The target was large ribosomal subunit protein bL25 from Cohnella.

Target sequence: MSTTLQVQAREATSKGDLRKIRSSGFVPGVVYGKGLDSPTRISVDGKDLSAMLRSHPHAVIEIDIPGAGKHPVMMAELQRDSLSRQVTHIDFRRINMNEKITTSARLDVTGTSPGEKEGGMLQMILHEIEIECYPKDIPDSITVDVSGLEMGENLSISDLTLPSGVEAKQDPETVIIAVLAPQKERTEDEVDAINDETEENRKQHEAAVAVEKDV

Starting minibinder sequence: SKRKYYYNESKDGSKTVYYIDKDTGYEYFLFFKKGKYRLYQVDKDGNGKELEVTKEDIRLMYKLFQ

Structure prediction before any mutation:
Amino acid sequence: MSTTLQVQAREATSKGDLRKIRSSGFVPGVVYGKGLDSPTRISVDGKDLSAMLRSHPHAVIEIDIPGAGKHPVMMAELQRDSLSRQVTHIDFRRINMNEKITTSARLDVTGTSPGEKEGGMLQMILHEIEIECYPKDIPDSITVDVSGLEMGENLSISDLTLPSGVEAKQDPETVIIAVLAPQKERTEDEVDAINDETEENRKQHEAAVAVEKDV
Amino acid sequence: SKRKYYYNESKDGSKTVYYIDKDTGYEYFLFFKKGKYRLYQVDKDGNGKELEVTKEDIRLMYKLFQ
């Protein structure tokens, strides 16, 4: 909402026309989504686009199309030249600020794990999670507090404190971070030599089968 | 090519098995917590994804925690 990107409507569609746009320092693109009758072809100043991408590439922004008004959008797709890394095309999706969207949020670890203090290794399994929220409620990151994470334990999405208005869109039992304990180890050959017909193996197998059906 | 399995059980009864595929460098984490098995693959960049747990994975857990 704080960033407005000035764009121009374009009718240019040929490769030659698009090359002229790019040689003039502009990036061709398209805007589509609910609230637009049809996809709108645009061009945007390359410097303005690069500045937006460096600061907040996943944020909701406002595009201002002369004669067509201001529209809240998010970047939907970005195309780059593989050699120069210059942006060659940008897609924006118009969003409804009054409807929830699904996006990704970065996880930031805070606190000090007791298990890590005892010589465990803190291992991050996921660095981001999928969330649903209104566009205004998109957080910069979601804090993962490891202050209670003991040796050999893990945290799941259900253990997170989500910001107001934010809902996780993944299985709440999905593991995000764990503390690996000091080693017991066995080689593959040693494991293969163990008889798997013991009573404990059978009981554990039966329990695991029942759990897998409980989705 | 001979894989090593690292394993532990926490105070709350959670079980973890960890190993590395030396050919790819990918790391694998098999968890058992609250009666459920979950398997994760973590690539060289540290990006994890969940994999489907197989009967072989469950058997591995049995053998390590006898």
């Amino acid at each position: 909402m704080s960033t407005t990107l000035q764009v121009q409507a374009r009718e240019a569609t040929s490769k030659g026309d698009l090359r002229k746009i790019r040689s003039s320092g502009f990036v061709p693109g398209v805007v589509y989504g609910k609230g637009l009758d049809s996809p709108t072809r645009i061009s945007v100043d390359g410097k303005d686009l690069s500045a937006m991408l460096r600061s907040h590439p996943h944020a909701v922004i406002e595009i201002d199309i002369p004669g067509a008004g201001k529209h809240p959008v998010m970047m939907a797709e970005l195309q780059r030249d593989s050699l120069s890394r210059q942006v060659t095309h940008i897609d924006f999706r118009r969003i409804n600020m009054n409807e929830k969207i699904t996006t990704s949020a970065r996880l930031d670890v805070t606190g000090t794990s007791p298990g890590e203090k005892e010589g465990g290794m803190l291992q991050m399994i996921l660095h981001e999670i999928e969330i649903e929220c209104y566009p205004k409620d998109i957080p910069d990151s979601i804090t993962v507090d490891v202050s209670g994470l003991e040796m050999g334990e893990n945290l799941s999405i259900s253990d997170l404190t989500l910001p107001s208005g934010v809902e996780a869109k993944q299985d709440p039992e999905t593991v995000i971070i764990a503390v690996l304990a000091p080693q017991k180890e066995r080689t593959e050959d040693e494991v293969d030599a163990i008889n798997d017909e013991t009573e404990e193996n059978r009981k554990q197998h039966e329990a695991a089968v029942a759990v897998e059906k409980d989705v | 090519s001979k894989r090593k399995y690292y394993y532990n059980e926490s105070k709350d009864g959670s079980k973890t098995v960890y190993y590395i595929d030396k050919d790819t460098g990918y790391e694998y984490f098999l968890f058992f917590k609250k009666g459920k098995y979950r398997l994760y693959q973590v690539d060289k960049d540290g990006n994890g994804k969940e994999l489907e747990v197989t009967k072989e994975d469950i058997r591995l857990m049995y053998k390590l925690f006898q």

All structures and effects on binding came from a model's prediction and scoring of the interface, not from measurement.

## Candidate 1: R38→H

The mutation R38→H, in the binder's fourth strand, made predicted binding weaker than in the starting design. Arginine had formed salt bridges with target D171 and E173 while resting against the latter. Histidine is shorter and usually uncharged, so it may have suited this acidic loop less well, although the candidate could not be placed reliably enough to check. The starting design remained the parent, the best design so far and the basis for the next mutation.

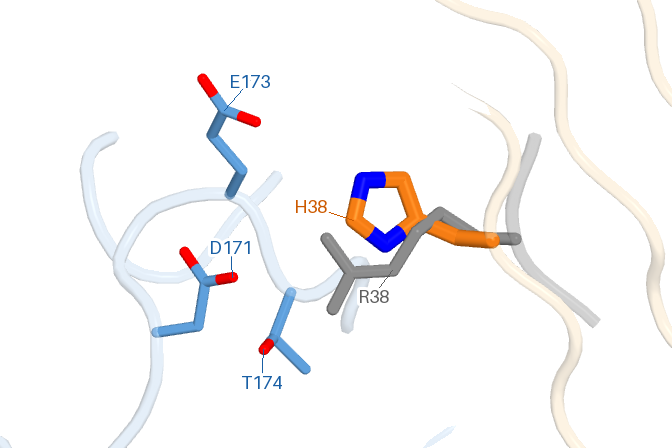
R38→H beside target D171, E173 and T174, with the old side chain in gray, the new one in orange and target residues in blue. The close-ups each come from a single predicted structure, whose polar contacts are dashed; some don't hold up in repeat predictions, and the text doesn't count them.

## Candidate 2: G48→Q + K63→W

With G48→Q + K63→W, the candidate was far inferior by the score and was discarded. In the parent, G48 in the fifth strand had shared a backbone hydrogen bond with target I125, and K63 in the helix had lain against target V191 and I194. The mutant gave no dependable binding arrangement. Either larger residue might have crowded the interface, but their effects could not be separated.

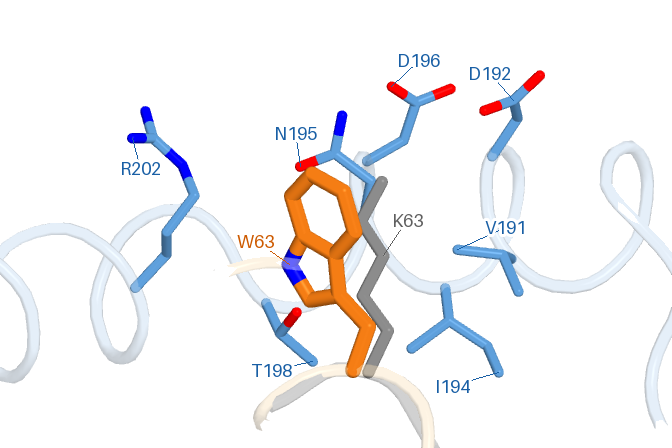
K63→W with nearby target residues, including V191, I194 and D196.

## Candidate 3: N8→L + Y62→R

Computed binding went up with N8→L + Y62→R, and this candidate became the parent. In the first strand, N8 had touched target A181, whereas L8 settled against target M151 and G152, a reasonable setting for a nonpolar side chain. In the helix, Y62 had hydrogen-bonded to the target backbone at N201 and H205, but R62 found no consistent partner.

Nearby, binder Y6 moved from target Q183 to P182, and binder S10 gained contact with target E153. Better packing along the first strand was a plausible explanation, though neither mutation was tested alone.

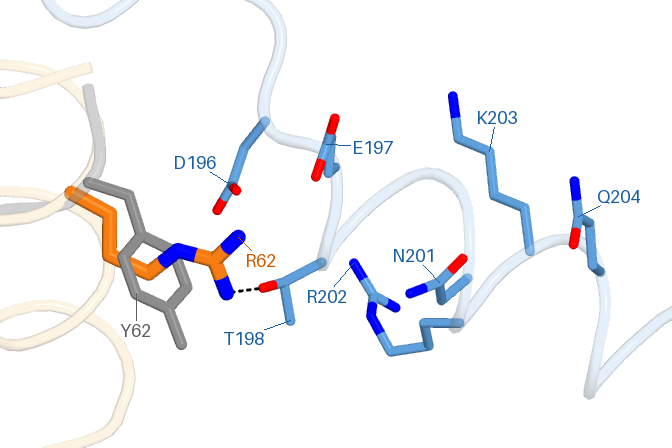
Y62→R beside the target segment from D196 to Q204.

## Candidate 4: K4→Y

The predicted effect of K4→Y, in the first strand, was negative, and the parent was kept. Lysine had only grazed target E185, R186 and T187, while tyrosine packed against T187. Elsewhere, the salt bridge between binder K36 and target E173 disappeared. That loss, or the removal of a positive charge near an acidic stretch of the target, may have outweighed the new packing.

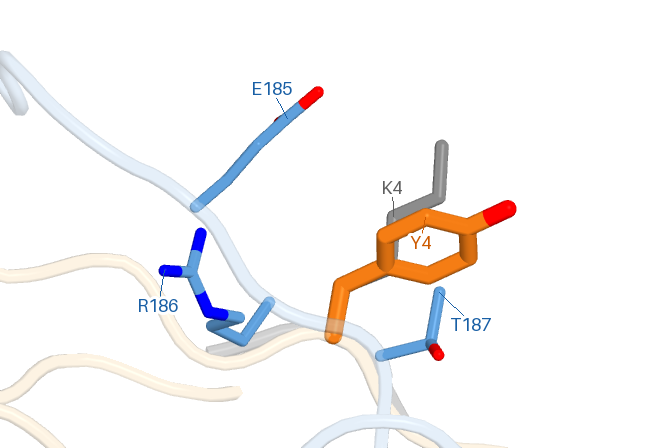
K4→Y alongside target E185, R186 and T187.

## Candidate 5: Y7→Q

After Y7→Q, the modelled interaction got weaker, so tyrosine stayed. This first-strand residue had paired with the backbone of target K184, lain along K184, E185 and R186, and hydrogen-bonded to R186. Glutamine made backbone bonds with target Q183 and K184 but packed only against K184, and binder L60 lost its contact with target V191. The extra backbone bonding apparently could not replace a broad ring lying along the target strand.

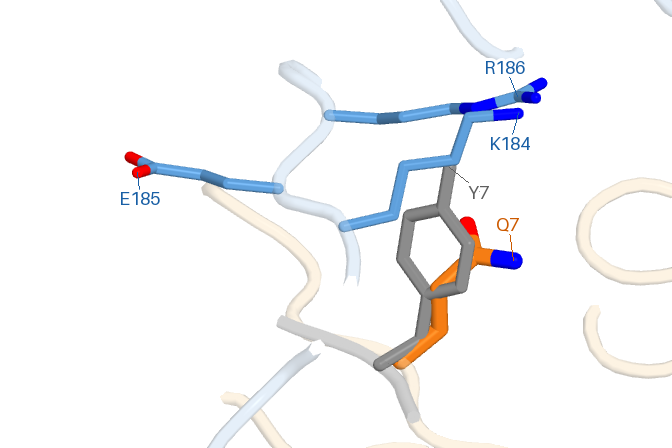
Y7→Q opposite target K184, E185 and R186.

## Candidate 6: S14→T

The candidate carrying S14→T, in the second strand, was superior by the score and became the parent. Serine had made only glancing contact with target G152, and threonine merely brushed G152 and N154. These contacts did not explain the gain. One possibility was that threonine, whose branched side chain favors strands, steadied the binder's own sheet.

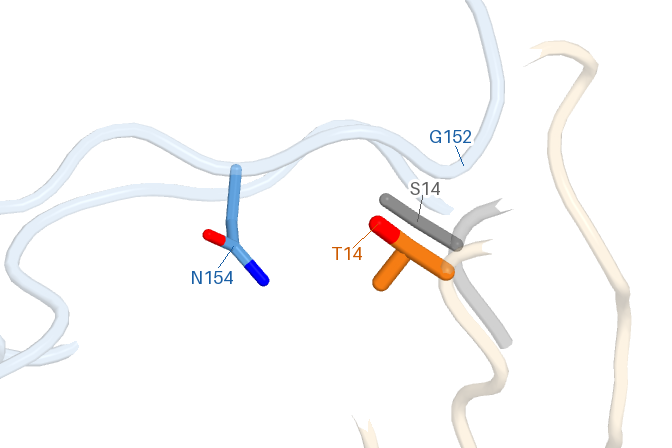
S14→T near target G152 and N154.

## Candidate 7: Y7→Q + L60→W

Combining Y7→Q + L60→W made predicted binding much weaker, and neither mutation was kept. Q7 hydrogen-bonded to target Q183 and R186 but lacked the tyrosine's packing and its backbone pairing with K184. In the helix, L60 had rested on target V191, whereas W60 packed against and hydrogen-bonded to target E188.

The binder also shifted on the target, its R3 gaining a salt bridge to target E188 as its K2 lost one to D189. Since Y7→Q had been unfavorable alone, it probably accounted for part of the decline.

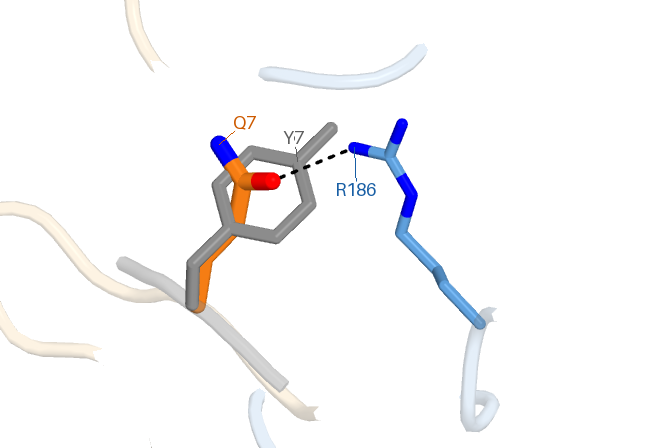
Y7→Q near target R186, with the old binder superimposed on the new pose.

## Candidate 8: S10→Q + R38→V

Computed binding went down sharply with S10→Q + R38→V, leaving the parent in place. In the first strand, S10 had fitted against target G152 and E153, while binder R38 had formed a salt bridge with target D171 and touched E173. The mutant's position on the target was too uncertain to assign contacts. Crowding by glutamine and loss of the arginine's charge were both possible causes.

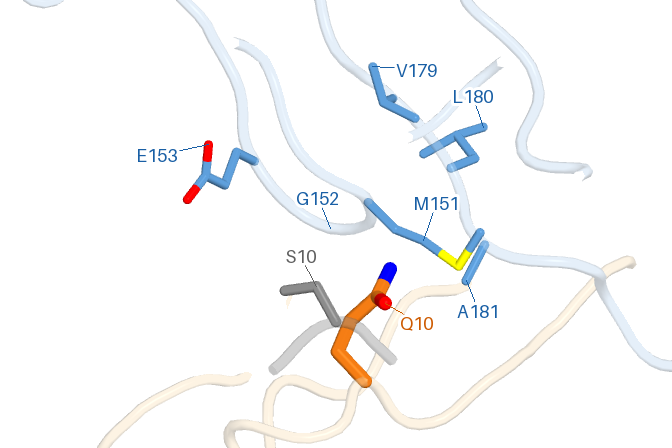
S10→Q among target M151 to E153 and V179 to A181.

## Candidate 9: S10→P + T16→S

The pair S10→P + T16→S had a strongly negative predicted effect and was dropped. Proline kept the serine's contacts with target G152 and E153. In the second strand, T16 had packed against target L180, whereas S16 hydrogen-bonded to the backbone of target G152, and binder Y18 now reached L180.

These modest exchanges hardly explained so large a decline. Proline lacks a backbone amide hydrogen and may have strained the first strand, but it was not tested separately.

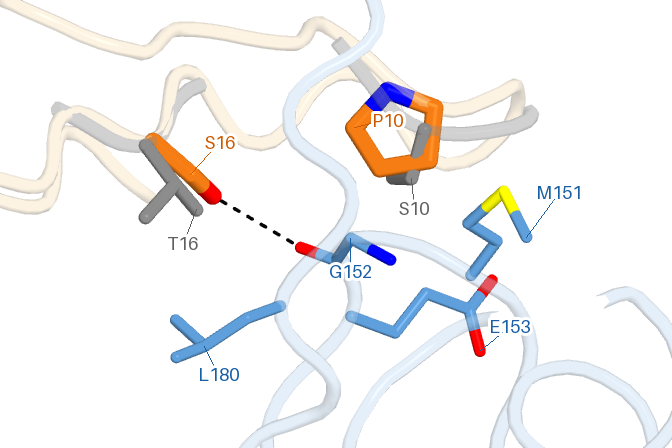
S10→P + T16→S with target M151, G152, E153 and L180.

## Candidate 10: Y6→K + K63→Y

When Y6→K + K63→Y was introduced, the modelled interaction got much weaker, and the parent was retained. K6 preserved the first strand's packing against target P182 and E185 and added a salt bridge to E185. Y63 still touched target V191 and I194, but hydrogen-bonded to R186 in place of the V191 backbone. Binder T16 lost contact with target L180. The contacts gave no clear cause, and a new salt bridge was evidently no guarantee of improvement.

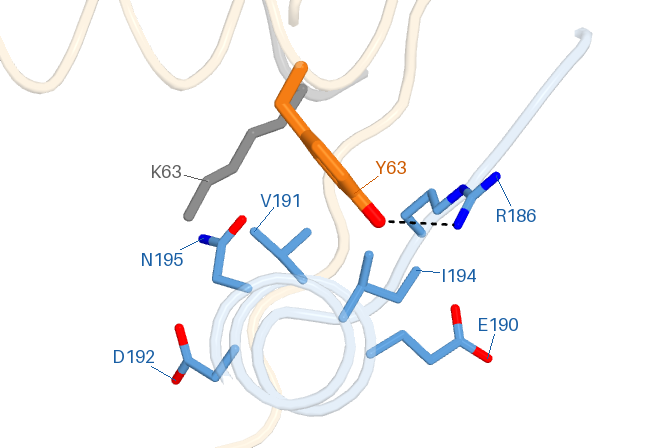
K63→Y with surrounding target residues, including R186, V191 and I194.

## Candidate 11: S10→N + R62→Y

By the score, S10→N + R62→Y was far inferior to the parent, and it was set aside. N10 hydrogen-bonded to the backbone of target G152 but gave up the serine's contact with E153. R62 had formed a salt bridge with target D196 in this parent, whereas the restored tyrosine only skimmed target T198 and N201.

Binder L8, D12 and T16 also lost their respective contacts with target G152, E153 and L180. Asparagine may have unsettled its neighbors, though the helix mutation could also have contributed.

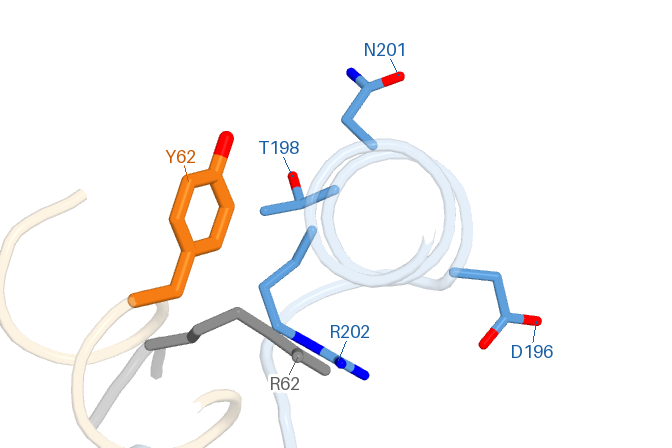
R62→Y near target D196, T198, N201 and R202.

## Candidate 12: L60→Y + Q66→M

Predicted binding was essentially unchanged by L60→Y + Q66→M, so the parent stood. Y60 kept the leucine's contact with target V191, reached E188 and hydrogen-bonded to D192. At the binder's C terminus, the glutamine's hydrogen bond to the backbone of target N195 gave way to methionine packing against I194. The gains and losses may have balanced, or each may have mattered little.

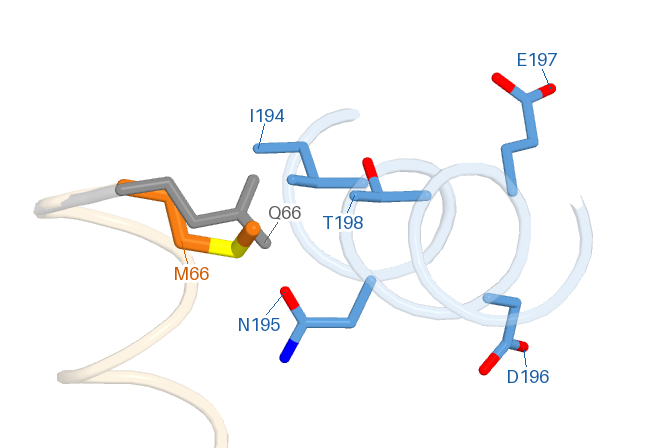
Q66→M beside the target segment from I194 to T198.

## Candidate 13: F31→M + K63→F

With F31→M + K63→F, computed binding went down steeply, and both mutations were rejected. In the third strand, F31 had covered the nonpolar target residues V175 and A178. Binder K63 had combined packing against target V191 and I194 with a hydrogen bond to the V191 backbone, which a phenylalanine side chain cannot make. No trustworthy model of the complex emerged, so the loss could have arisen at either site.

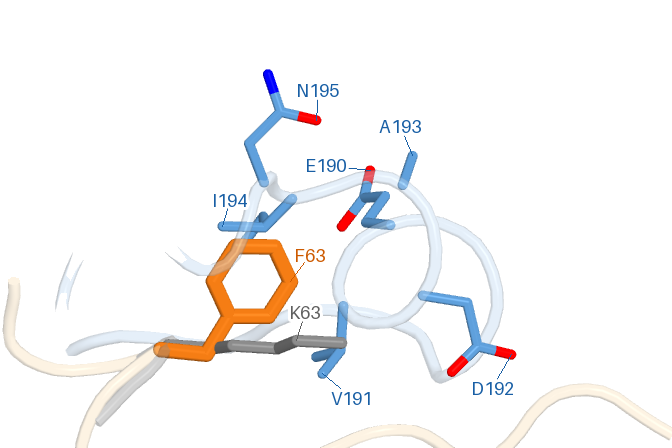
K63→F near target E190 to N195, with the variant superimposed on the parent's pose.

## Candidate 14: Y7→V

The single mutation Y7→V left predicted binding much weaker and was not adopted. Valine kept the backbone pairing with target K184 but lost the tyrosine's packing along K184 to R186 and its hydrogen bond to R186. Binder T16, K33 and L60 also lost interactions with target L180, N154 and V191, respectively. Because valine suits strands well, this result, together with Y7→Q, suggested that the position needed the tyrosine's reach and surface as well as its backbone.

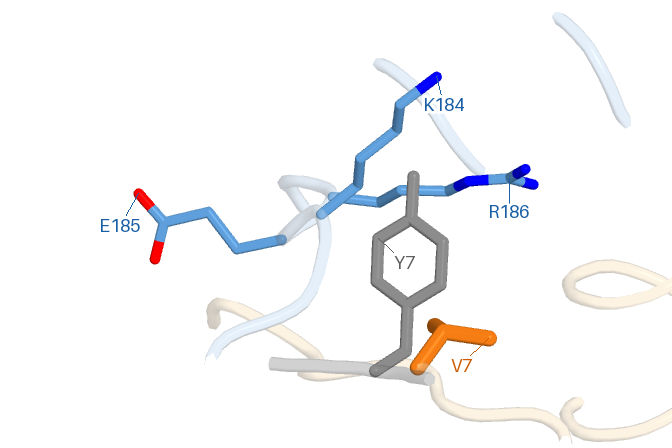
Y7→V facing target K184, E185 and R186.

## Candidate 15: S10→A + Y18→W

The modelled interaction got stronger with S10→A + Y18→W, and both mutations passed into the new parent. Alanine retained the serine's fit against target G152 and E153. In the second strand, Y18 had lacked a consistent partner, but W18 spread across target L180, A181 and P182.

Binder L8 also reached target L180, while binder F31 and K36 gained contact with target N154 and E173, respectively. Fuller coverage of a nonpolar patch by the larger ring was an attractive explanation, although the alanine's share remained unknown.

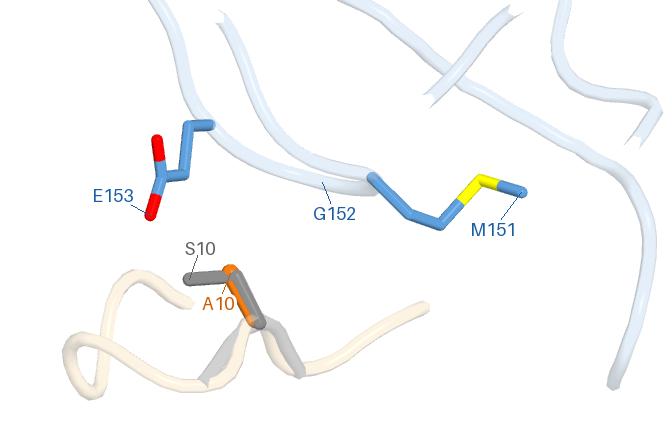
S10→A beside target M151, G152 and E153.

## Candidate 16: R62→K + K63→R

The exchange R62→K + K63→R had a roughly neutral predicted effect and was not carried forward. Neither residue at binder position 62 engaged the target consistently. R63 preserved packing against target V191 and I194, moved the hydrogen bond from the backbone of V191 to that of I194, and added a salt bridge to D196. Either long, positively charged side chain therefore seemed acceptable here.

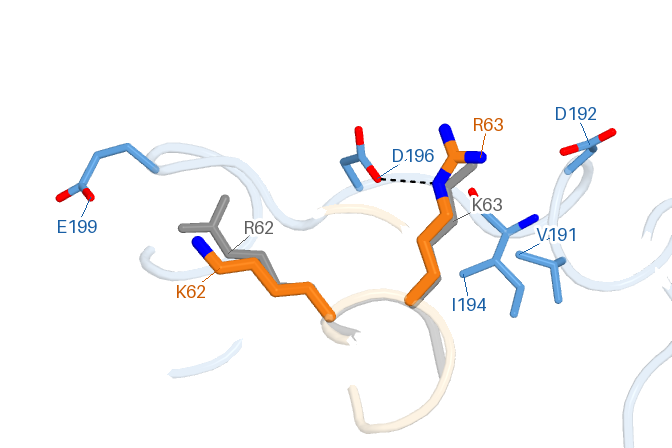
R62→K + K63→R with target V191, D192, I194, D196 and E199.

## Candidate 17: R38→H + G46→S

The candidate with R38→H + G46→S was about level with the parent by the score and did not replace it. Histidine lost the arginine's salt bridges to target D171 and E173 and scarcely reached E173. In the fifth strand, S46 packed against target H127, to which the glycine backbone had hydrogen-bonded.

R38→H alone had been unfavorable in the starting design. Either S46 compensated, or the mutations accumulated since then had made the binder less dependent on these salt bridges.

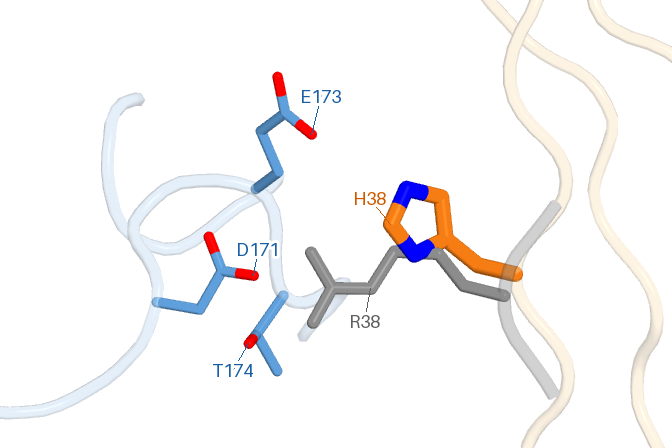
R38→H near target D171, E173 and T174.

## Candidate 18: F31→Y

After F31→Y, computed binding went down by a large margin, so phenylalanine was kept. Its ring had nestled among target I125, N154, V175 and A178, whereas tyrosine retained only V175. Binder L8 and T16 also lost contact with target L180, and binder K36 no longer packed against target E173. The added hydroxyl probably fitted poorly in this largely nonpolar site, where it would need both space and a hydrogen-bonding partner.

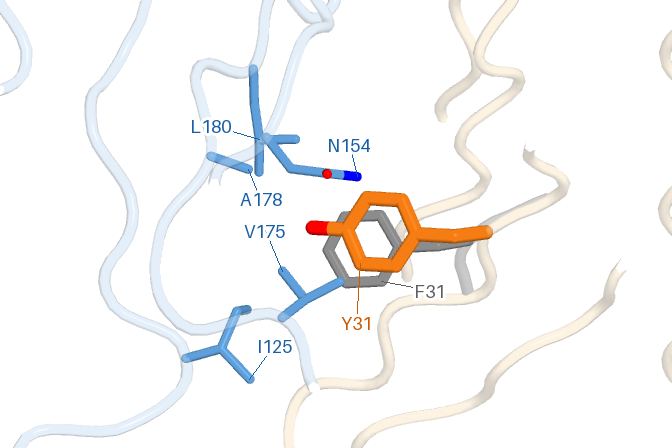
F31→Y among target I125, N154, V175, A178 and L180.

## The resulting design

Candidate 15 was the best overall. It carried N8→L + S10→A + S14→T + Y18→W + Y62→R, its interface was modelled with confidence, and its predicted binding was much stronger than that of the starting design.

Final sequence: SKRKYYYLEAKDGTKTVWYIDKDTGYEYFLFFKKGKYRLYQVDKDGNGKELEVTKEDIRLMRKLFQ

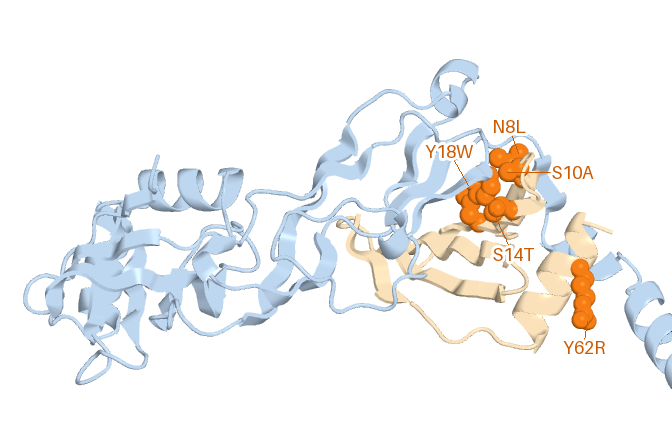
The final complex, with the target in pale blue, the binder in pale orange and the side chains that differ from the start as orange spheres.

The predictions favored a binder whose R3, Y5 and Y7 paired with the target backbone from K184 to E188, while its sheet covered the nonpolar surface around target I125, V175, A178 and L180. The clearest side-chain preferences were tyrosine at binder position 7 and phenylalanine at 31, with threonine preferred to serine at 14. Leucine at 8, a small alanine at 10 and tryptophan at 18 suited the surface around target G152 and L180, although each arrived with a second mutation. Binder F29 and Y40 also covered target I125 but were never varied.

Around this core, the favored design set positive side chains against acidic ones: binder K2 with target D189, K4 with E185, K36 and R38 with the loop bearing D171 and E173, and R59 with D196. Position 63 accepted lysine or arginine, each able to pack against target V191 and I194 while donating a hydrogen bond.

The predictions argued against glutamine or valine at binder position 7 and tyrosine at 4 or 31. Less directly, since the evidence came from paired mutations, they disfavored glutamine, asparagine or proline at 10 and aromatic residues at 63. Preserving the close fit of the sheet appeared to matter more than adding a hydrogen bond or salt bridge.